Designing an antibody Fv against peptide chain release factor 2

How do you bind a surface where oily side chains sit right beside charged ones? That is the problem at this largely helical site on peptide chain release factor 2 from an unclassified Colwellia. Covering its hydrophobic groups releases water, but covering a neighbouring lysine or glutamate costs energy unless the binder supplies a polar partner.

Here is the target, possibly one domain of the full protein: MDDSDLDISICKGEYSHIGSVETGVKITHRATGITVSSLKKKSQYTNKVIAMELLEIELSKRLENNV

And here is the starting Fv: VH: QVQLVQSGAEVKKPGSSVKVSCKASGGDDDNFAIGWVRQAPGQGLEWVGSVNAYFDYPNYARKFQGRVTITADKSSNIAYMELTSLRFEDTAVYYCARLSRRFDERRFKLGGYYMSVWGQGTTVTVSS VL: QSALTQPPSASGSPGQSVTISCTGTYNDFFGRNYVSWYQQHAGKVPKLMIFENSNRPSGVPDRFSGSKSGNTASLTVSGLQAEDEADYYCSSSRGLNYPIVFGGGTKLTVL

Co-folded model of the target and the binder:
Amino acid sequence: MDDSDLDISICKGEYSHIGSVETGVKITHRATGITVSSLKKKSQYTNKVIAMELLEIELSKRLENNV
Amino acid sequence: QVQLVQSGAEVKKPGSSVKVSCKASGGDDDNFAIGWVRQAPGQGLEWVGSVNAYFDYPNYARKFQGRVTITADKSSNIAYMELTSLRFEDTAVYYCARLSRRFDERRFKLGGYYMSVWGQGTTVTVSS
Amino acid sequence: QSALTQPPSASGSPGQSVTISCTGTYNDFFGRNYVSWYQQHAGKVPKLMIFENSNRPSGVPDRFSGSKSGNTASLTVSGLQAEDEADYYCSSSRGLNYPIVFGGGTKLTVL
Repeated sequence: MDDSDLDISICKGEYSHIGSVETGVKITHRATGITVSSLKKKSQYTNKVIAMELLEIELSKRLENNV
Repeated sequence: QVQLVQSGAEVKKPGSSVKVSCKASGGDDDNFAIGWVRQAPGQGLEWVGSVNAYFDYPNYARKFQGRVTITADKSSNIAYMELTSLRFEDTAVYYCARLSRRFDERRFKLGGYYMSVWGQGTTVTVSS
Repeated sequence: QSALTQPPSASGSPGQSVTISCTGTYNDFFGRNYVSWYQQHAGKVPKLMIFENSNRPSGVPDRFSGSKSGNTASLTVSGLQAEDEADYYCSSSRGLNYPIVFGGGTKLTVL
């Protein structure tokens, strides 16, 4: 899973307020179409880490089901 | 400064169960992941399993699947390892450890887990 | 049975360098697997010495270095000192869905 294979978007998270930086993160793995998001943490950085971990889980499930 | 404090030593009979606790304190716990490692007398380190509290996502070594349950309570910062159907061979010191990993934001790449902080260990003795 | 192979022992005289190997299979080592190294003095808890193949945590002397090439990782202890006498374990990690694997351990003796 390389950064060149990902579409990364910043979006409104649970700590995004009017006039503040958006904290939510959405990631799509281009080759599989798998999309994950993380909205619940205060920092964009922490939401990035969580979204990447979630994508890691979902990709490994996909690989276990395919040959 | 993270510290991990484990519950006290246990003496158990074959066929019974043990549940060891691991309380994390003194750190930023946004990434609460705990691994469990055991060491039988005179032996090396052996991976038991882990839990990531945010995802409630456990992972167990194949040897322990079906006998181990690893859980975490993020609100209290306590992780638990329960091992059932105890055998004499389960006699060991059981360590909890904080699982850490780095994130390379520029490359959008996660590193591997490593055990950055270790608990003091909990001796579990299985004897009749 | 460990999936990672370490020599059971290693030794050196004070001031010398000692290298401890950790060899795995393709599934244990190649690709996105990361190696860490742990030091354990007799009767003590393990301590992280190297993470992500070659990085030292704060407080670990720079005479400890790690590398990984192919299916082999190496821990090198230069300027060997008496307090370096301990057991050393490698481990391999990939991610949440994969168990961590330990080597069998190497007893380092300082002559």

HC and LC mark the antibody's heavy and light chains, each numbered sequentially. Every structure is computed, and every change in binding is a model's prediction, with nothing measured. Each round makes substitutions in the best design so far, the incumbent, and is compared with it.

Round one makes HC Tyr54Leu + LC Tyr98His, and the pair is predicted to be neutral. In CDR-H2, the tyrosine lies against target Lys41 and Ile50, while leucine keeps only Ile50. In CDR-L3, histidine gives up a faint contact with target Ser60. The lost contacts appear to matter little here, and the starting design remains the incumbent.

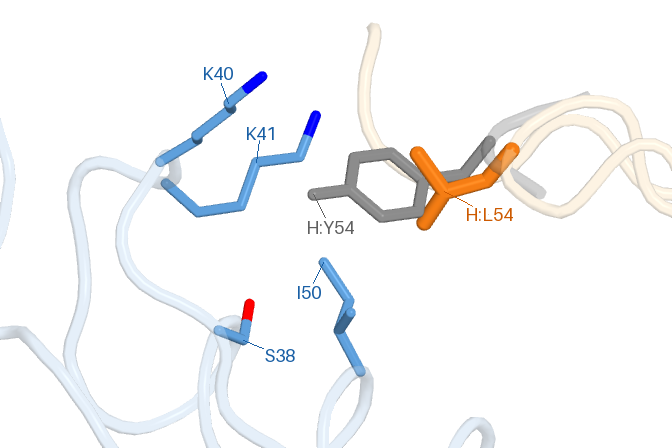
HC Tyr54Leu near target Lys41 and Ile50, with the old side chain in gray, the new one in orange and target residues in blue. The close-ups each come from a single predicted structure, whose polar contacts are dashed; the description keeps to bonds found in a majority of the models.

Round two, HC Tyr57Phe, leaves predicted binding unchanged. Either ring rests on target Ile57, which suggests that this CDR-H2 contact needs no hydroxyl. Tyrosine stays.

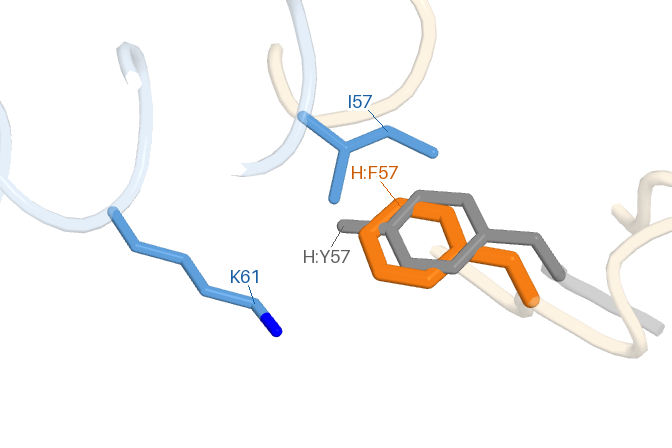
HC Tyr57Phe with target Ile57 and Lys61.

In round three, HC Leu110Tyr is predicted to be strongly deleterious. This CDR-H3 leucine sits against target Met52 and Glu53. With tyrosine, the complex cannot be modelled with confidence, so we have no new contacts to interpret. A large, rigid ring may simply not fit, and we keep leucine.

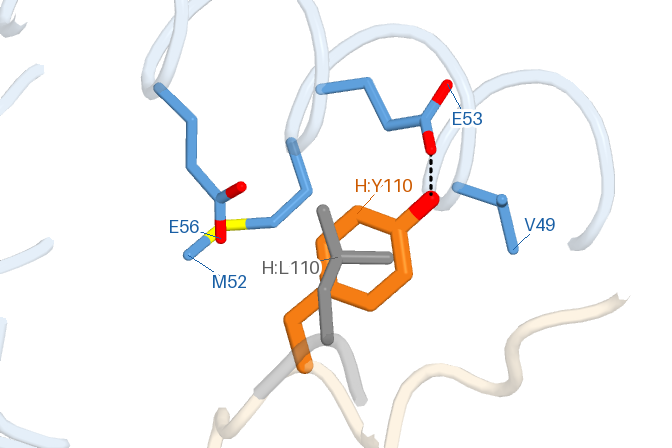
HC Leu110Tyr with target Val49, Met52, Glu53 and Glu56.

Round four combines HC Asn52Ser + LC Asn97Ala, for a predicted gain. HC position 52, in CDR-H2, has no stable contact before or after. In CDR-L3, Asn97 hydrogen-bonds to target Ser60, which alanine only grazes, and neighbouring LC Leu96 lets go of target Glu56 and Ile57. Meanwhile HC Arg101 and Tyr113 settle against target Glu53. Perhaps the smaller side chains let the loops seat differently, but we cannot credit either alone. Both enter the incumbent.

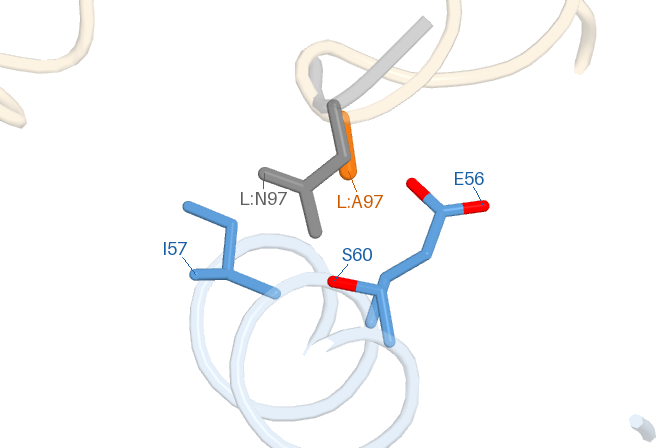
LC Asn97Ala with target Glu56, Ile57 and Ser60.

Round five, LC Pro99Arg, is predicted to improve binding. Neither residue holds a steady contact from this CDR-L3 position, so look at what moves around it. HC Tyr57 gains packing on target Lys61, HC Leu110 on target Glu56, and LC Phe29 on target Leu63, while the packing just acquired at Glu53 disappears. Releasing proline's backbone constraint could plausibly allow such a shift. The arginine is carried forward.

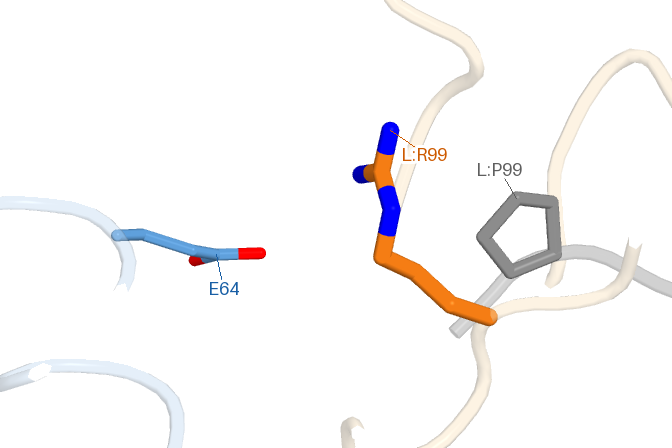
LC Pro99Arg with target Glu64.

In round six, HC Arg102Pro is predicted to be neutral. Neither side chain engages the target, although HC Phe108, further along CDR-H3, picks up target Asp3. The loop seems to tolerate both the lost charge and the stiffer backbone. The incumbent stands.

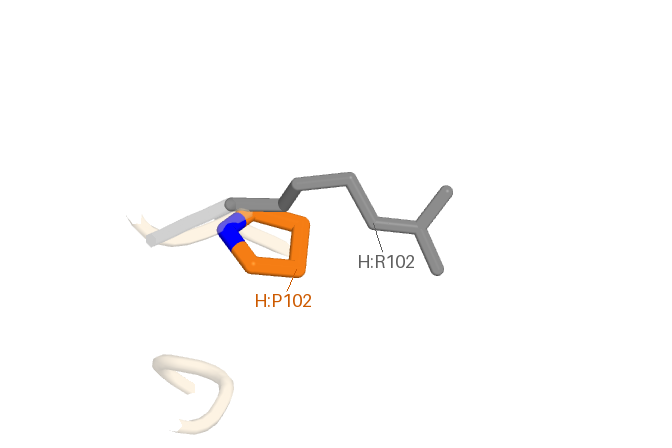
HC Arg102Pro, with no target residue near enough to be drawn.

Round seven brings HC Ala33Val + HC Lys109Arg + HC Gly112Pro + LC Tyr34Glu, together predicted to be beneficial. In CDR-H3, Lys109 packs against target Asp2, whereas arginine only brushes Met1 and Asp2. The other positions, in CDR-H1, CDR-H3 and CDR-L1, stay out of steady contact. HC Phe108 gains target Asp3, and LC Tyr98 loses a hydrogen bond to target Glu53. These contacts hardly explain the result, though proline replacing glycine might steady the long loop. All four join the incumbent.

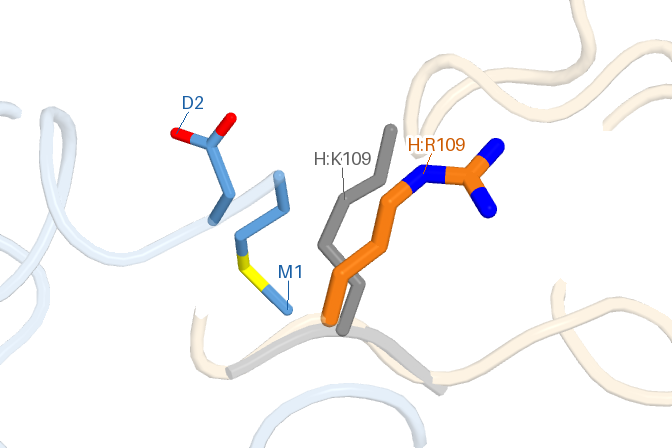
HC Lys109Arg with target Met1 and Asp2.

Round eight, HC Asn31Ala + HC Tyr57Phe + HC Phe103Val + LC Leu96Phe, gives a large predicted loss. Alanine removes a CDR-H1 hydrogen bond to target Glu53. In CDR-H3, Phe103 spans target Tyr45, Lys48, Val49 and Met52, but valine reaches only Val49. HC Tyr54 also slips off target Lys41. The new phenylalanines preserve their predecessors' contacts, HC 57 with target Ile57 and Lys61, and LC 96 with target Ser60, Leu63 and Glu64. The shrunken side chain at 103 is a reasonable suspect, but it is not tested alone, and we discard the set.

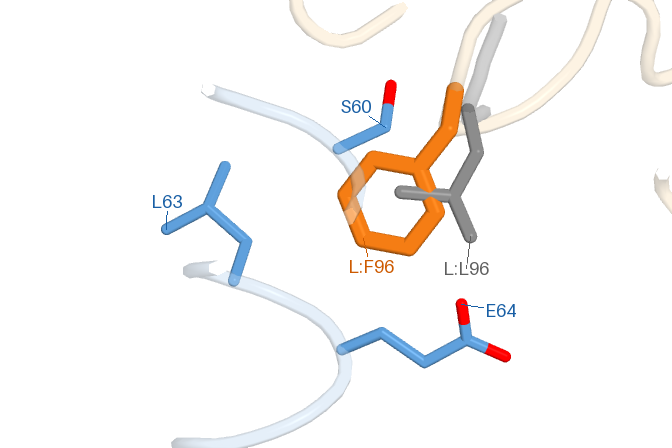
LC Leu96Phe with target Ser60, Leu63 and Glu64.

Round nine, HC Ser100Glu + HC Arg106Glu, brings neither a predicted gain nor a loss. Position 100 stays clear of the target, and 106 just skims target Asp3 with either charge. A salt bridge appears between LC Arg99 and target Glu64. These peripheral CDR-H3 positions seem to accept added negative charge, and the incumbent is unchanged.

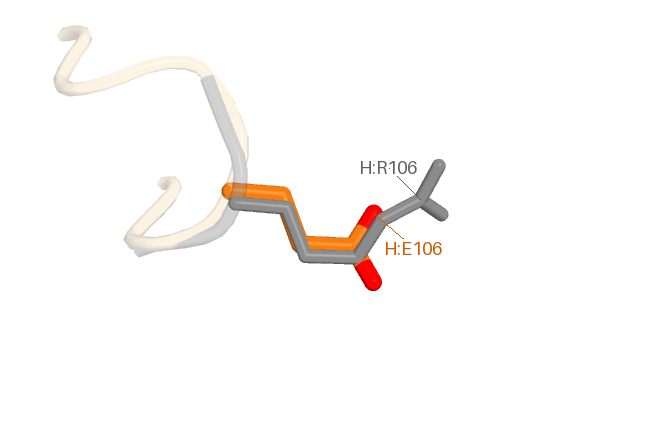
HC Arg106Glu, with no target residue within drawing range.

Round ten makes HC Leu110Tyr on the present incumbent, and it is predicted to impair binding severely. This time we can inspect the pose. Tyrosine keeps target Met52, trades Glu53 for Val49, and hydrogen-bonds to the Val49 backbone. But its neighbours pay: HC Phe103 leaves target Tyr45, HC Glu105 stops packing on target Lys48, and HC Arg107 loses its backbone hydrogen bond with target Asp3. The bulkier ring apparently displaces the loop, which would also fit round three. Leucine stays.

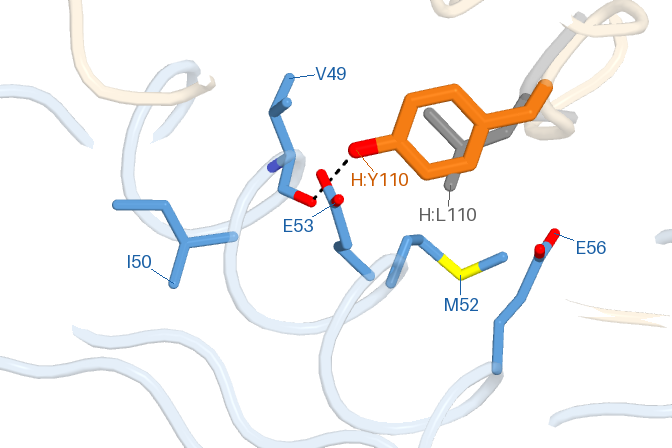
HC Leu110Tyr with target Val49, Ile50, Met52, Glu53 and Glu56.

In round eleven, HC Asn31Asp is predicted to be neutral. Asparagine packs against and hydrogen-bonds to target Glu53, while aspartate puts a like charge beside it. You might expect a penalty. The LC Arg99 salt bridge to target Glu64 reappears and could compensate, or the hydrogen bond may be worth little. We retain asparagine.

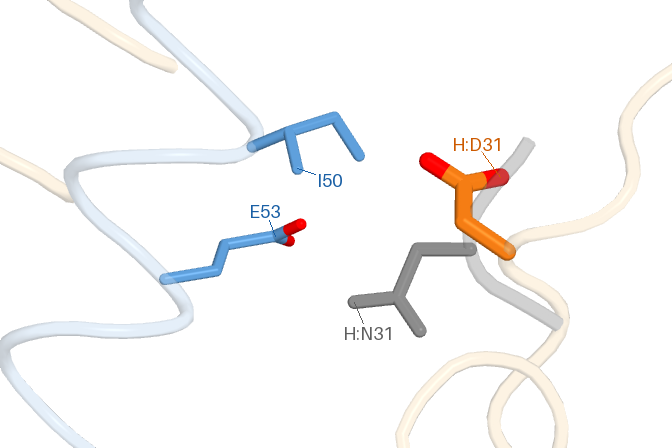
HC Asn31Asp with target Ile50 and Glu53.

Round twelve, HC Tyr54Ile + HC Phe103Met + HC Glu105Ser + LC Phe30Leu, is predicted to be highly deleterious. Isoleucine loses target Lys41 and Ile50, and methionine misses target Met52. Serine gives up the glutamate's salt bridge to target Lys48 and most of its contact with Tyr45. In CDR-L1, leucine keeps target Met1 and Glu56 but loses Leu59. HC Phe108 also withdraws from target Ile27 and Met52. New contacts from HC Tyr57 and LC Phe29 evidently fall short. With packing and charge pairing eroded together, we cannot apportion the blame, and none of this is kept.

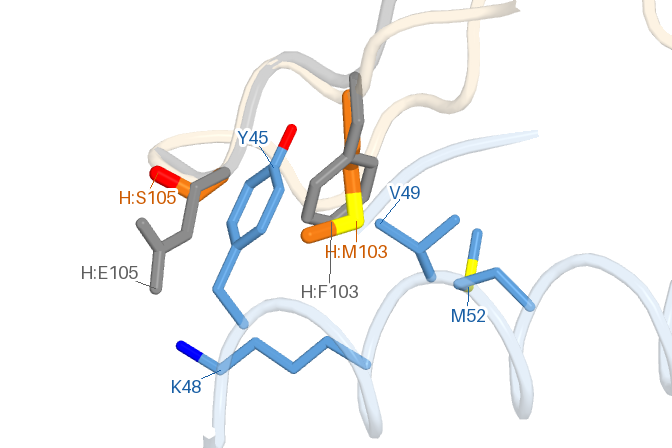
HC Phe103Met + HC Glu105Ser with target Tyr45, Lys48, Val49 and Met52.

Round thirteen, HC Pro58Ala, makes no predicted difference. Neither residue has a lasting target contact, and CDR-H2 appears not to depend on the proline's rigidity. The incumbent holds.

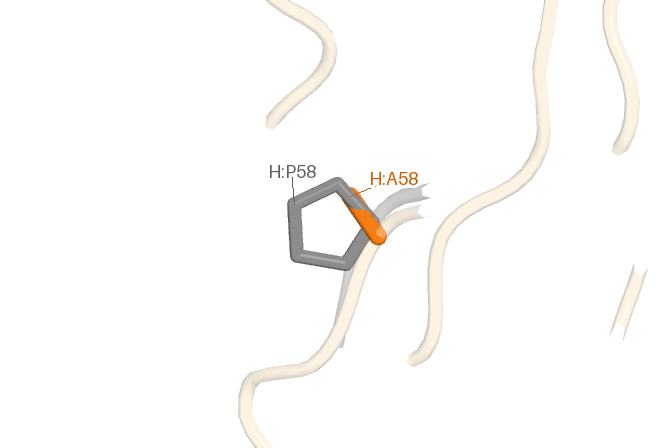
HC Pro58Ala, with no target residue close enough to show.

In round fourteen, HC Phe108Gln produces a large predicted loss. The phenylalanine nestles among target Asp3, Leu6, Ile8, Ile27, Lys48 and Met52, bridging strand and helix. Glutamine offers just a hydrogen bond to Lys48. HC Arg109 finds new contacts at target Ser4 and Leu6, but HC Glu105 loses packing on Lys48, and the backbone hydrogen bonds from HC Arg107 to target Asp3 and LC Phe30 to target Met1 vanish. A polar amide is presumably a poor filling for this largely hydrophobic pocket, so the ring stays.

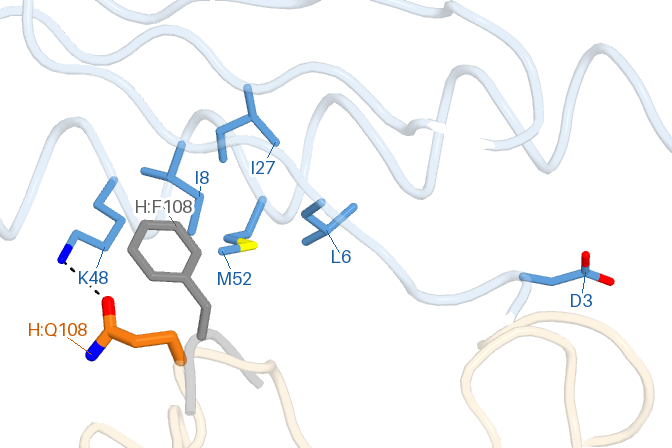
HC Phe108Gln with target Asp3, Leu6, Ile8, Ile27, Lys48 and Met52.

Round fifteen, HC Phe108Gly + HC Arg109His + LC Gly31Ser + LC Tyr98Phe, is predicted to impair binding greatly. Glycine vacates that pocket, and both it and the histidine merely graze target Met52. Serine drops a faint contact with target Met1, while LC Phe98 sits more firmly on target Ile57. HC Asp30 gains packing on target Lys41, but HC Phe103 loses it on Val49, and HC Glu105 on Tyr45 and Lys48. Given round fourteen, the missing ring is the likeliest cause, though the others may contribute. We set this variant aside.

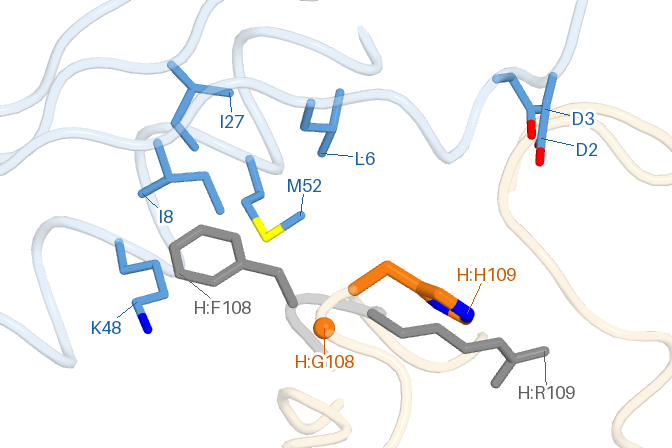
HC Phe108Gly + HC Arg109His with target Asp2, Asp3, Leu6, Ile8, Ile27, Lys48 and Met52.

Round sixteen, HC Tyr113Ile, is predicted to be neutral. The CDR-H3 tyrosine has only a glancing contact with target Glu53, and isoleucine has none that persists, so little seems at stake. LC Arg99 again pairs with target Glu64, and again the incumbent stands.

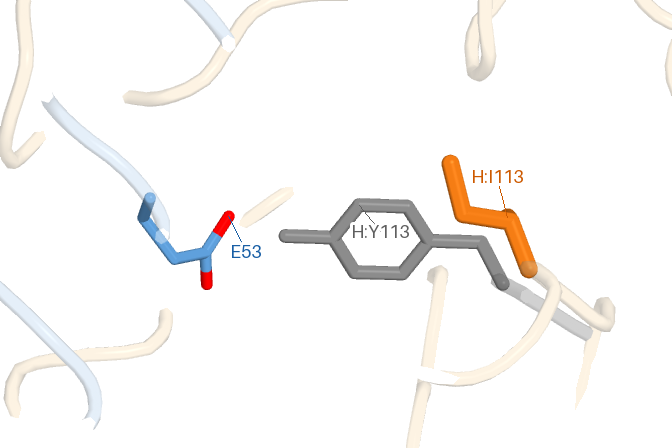
HC Tyr113Ile with target Glu53.

The best design overall, then, is the one from round seven, with a confidently modelled interface and a large predicted gain over the start. It carries HC Ala33Val + HC Asn52Ser + HC Lys109Arg + HC Gly112Pro + LC Tyr34Glu + LC Asn97Ala + LC Pro99Arg.

Its sequence is: VH: QVQLVQSGAEVKKPGSSVKVSCKASGGDDDNFVIGWVRQAPGQGLEWVGSVSAYFDYPNYARKFQGRVTITADKSSNIAYMELTSLRFEDTAVYYCARLSRRFDERRFRLGPYYMSVWGQGTTVTVSS VL: QSALTQPPSASGSPGQSVTISCTGTYNDFFGRNEVSWYQQHAGKVPKLMIFENSNRPSGVPDRFSGSKSGNTASLTVSGLQAEDEADYYCSSSRGLAYRIVFGGGTKLTVL

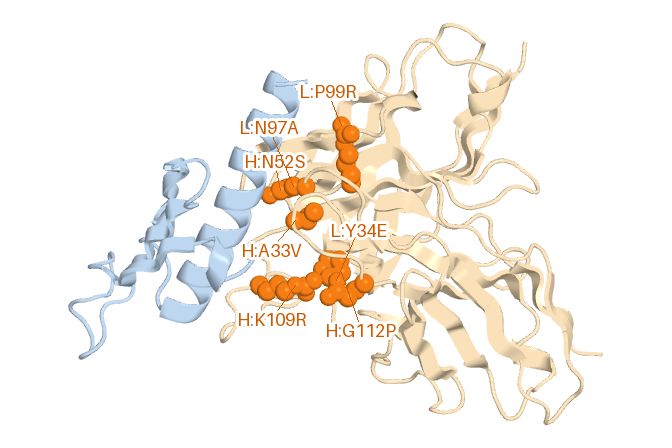
The final complex, with the target in pale blue, the binder in pale orange and side chains that differ from the start as orange spheres.

So what does this target want? The predictions favor a hydrophobic grip from CDR-H3. The clearest cases are an aromatic ring at HC 108, in the pocket around target Leu6, Ile8, Ile27 and Met52, and a compact leucine at HC 110, against Met52 and Glu53. Phenylalanine at HC 103 and glutamate at HC 105, both meeting target Tyr45 and Lys48, also look worth keeping, though they change only in combinations.

Around that core, the modelled interface lays the rings of HC Tyr54, Phe55 and Tyr57 along target Ile50, Leu54 and Ile57, with LC Phe29, Phe30 and Leu96 covering target Leu59 and Leu63. Opposite charges meet at the edges: HC Asp30 with target Lys41, HC Arg107 with target Asp2, and HC Arg101 and LC Arg32 with target Glu56. Most of these go untested individually.

The predicted gains come mostly from positions with little direct contact, so the residues that support the loops are worth varying. What the predictions advise against is emptying the pocket at HC 108 or making it polar, crowding HC 110 with tyrosine, and trimming several contacting side chains at once. A new hydrogen bond is unlikely to repay the packing it disrupts.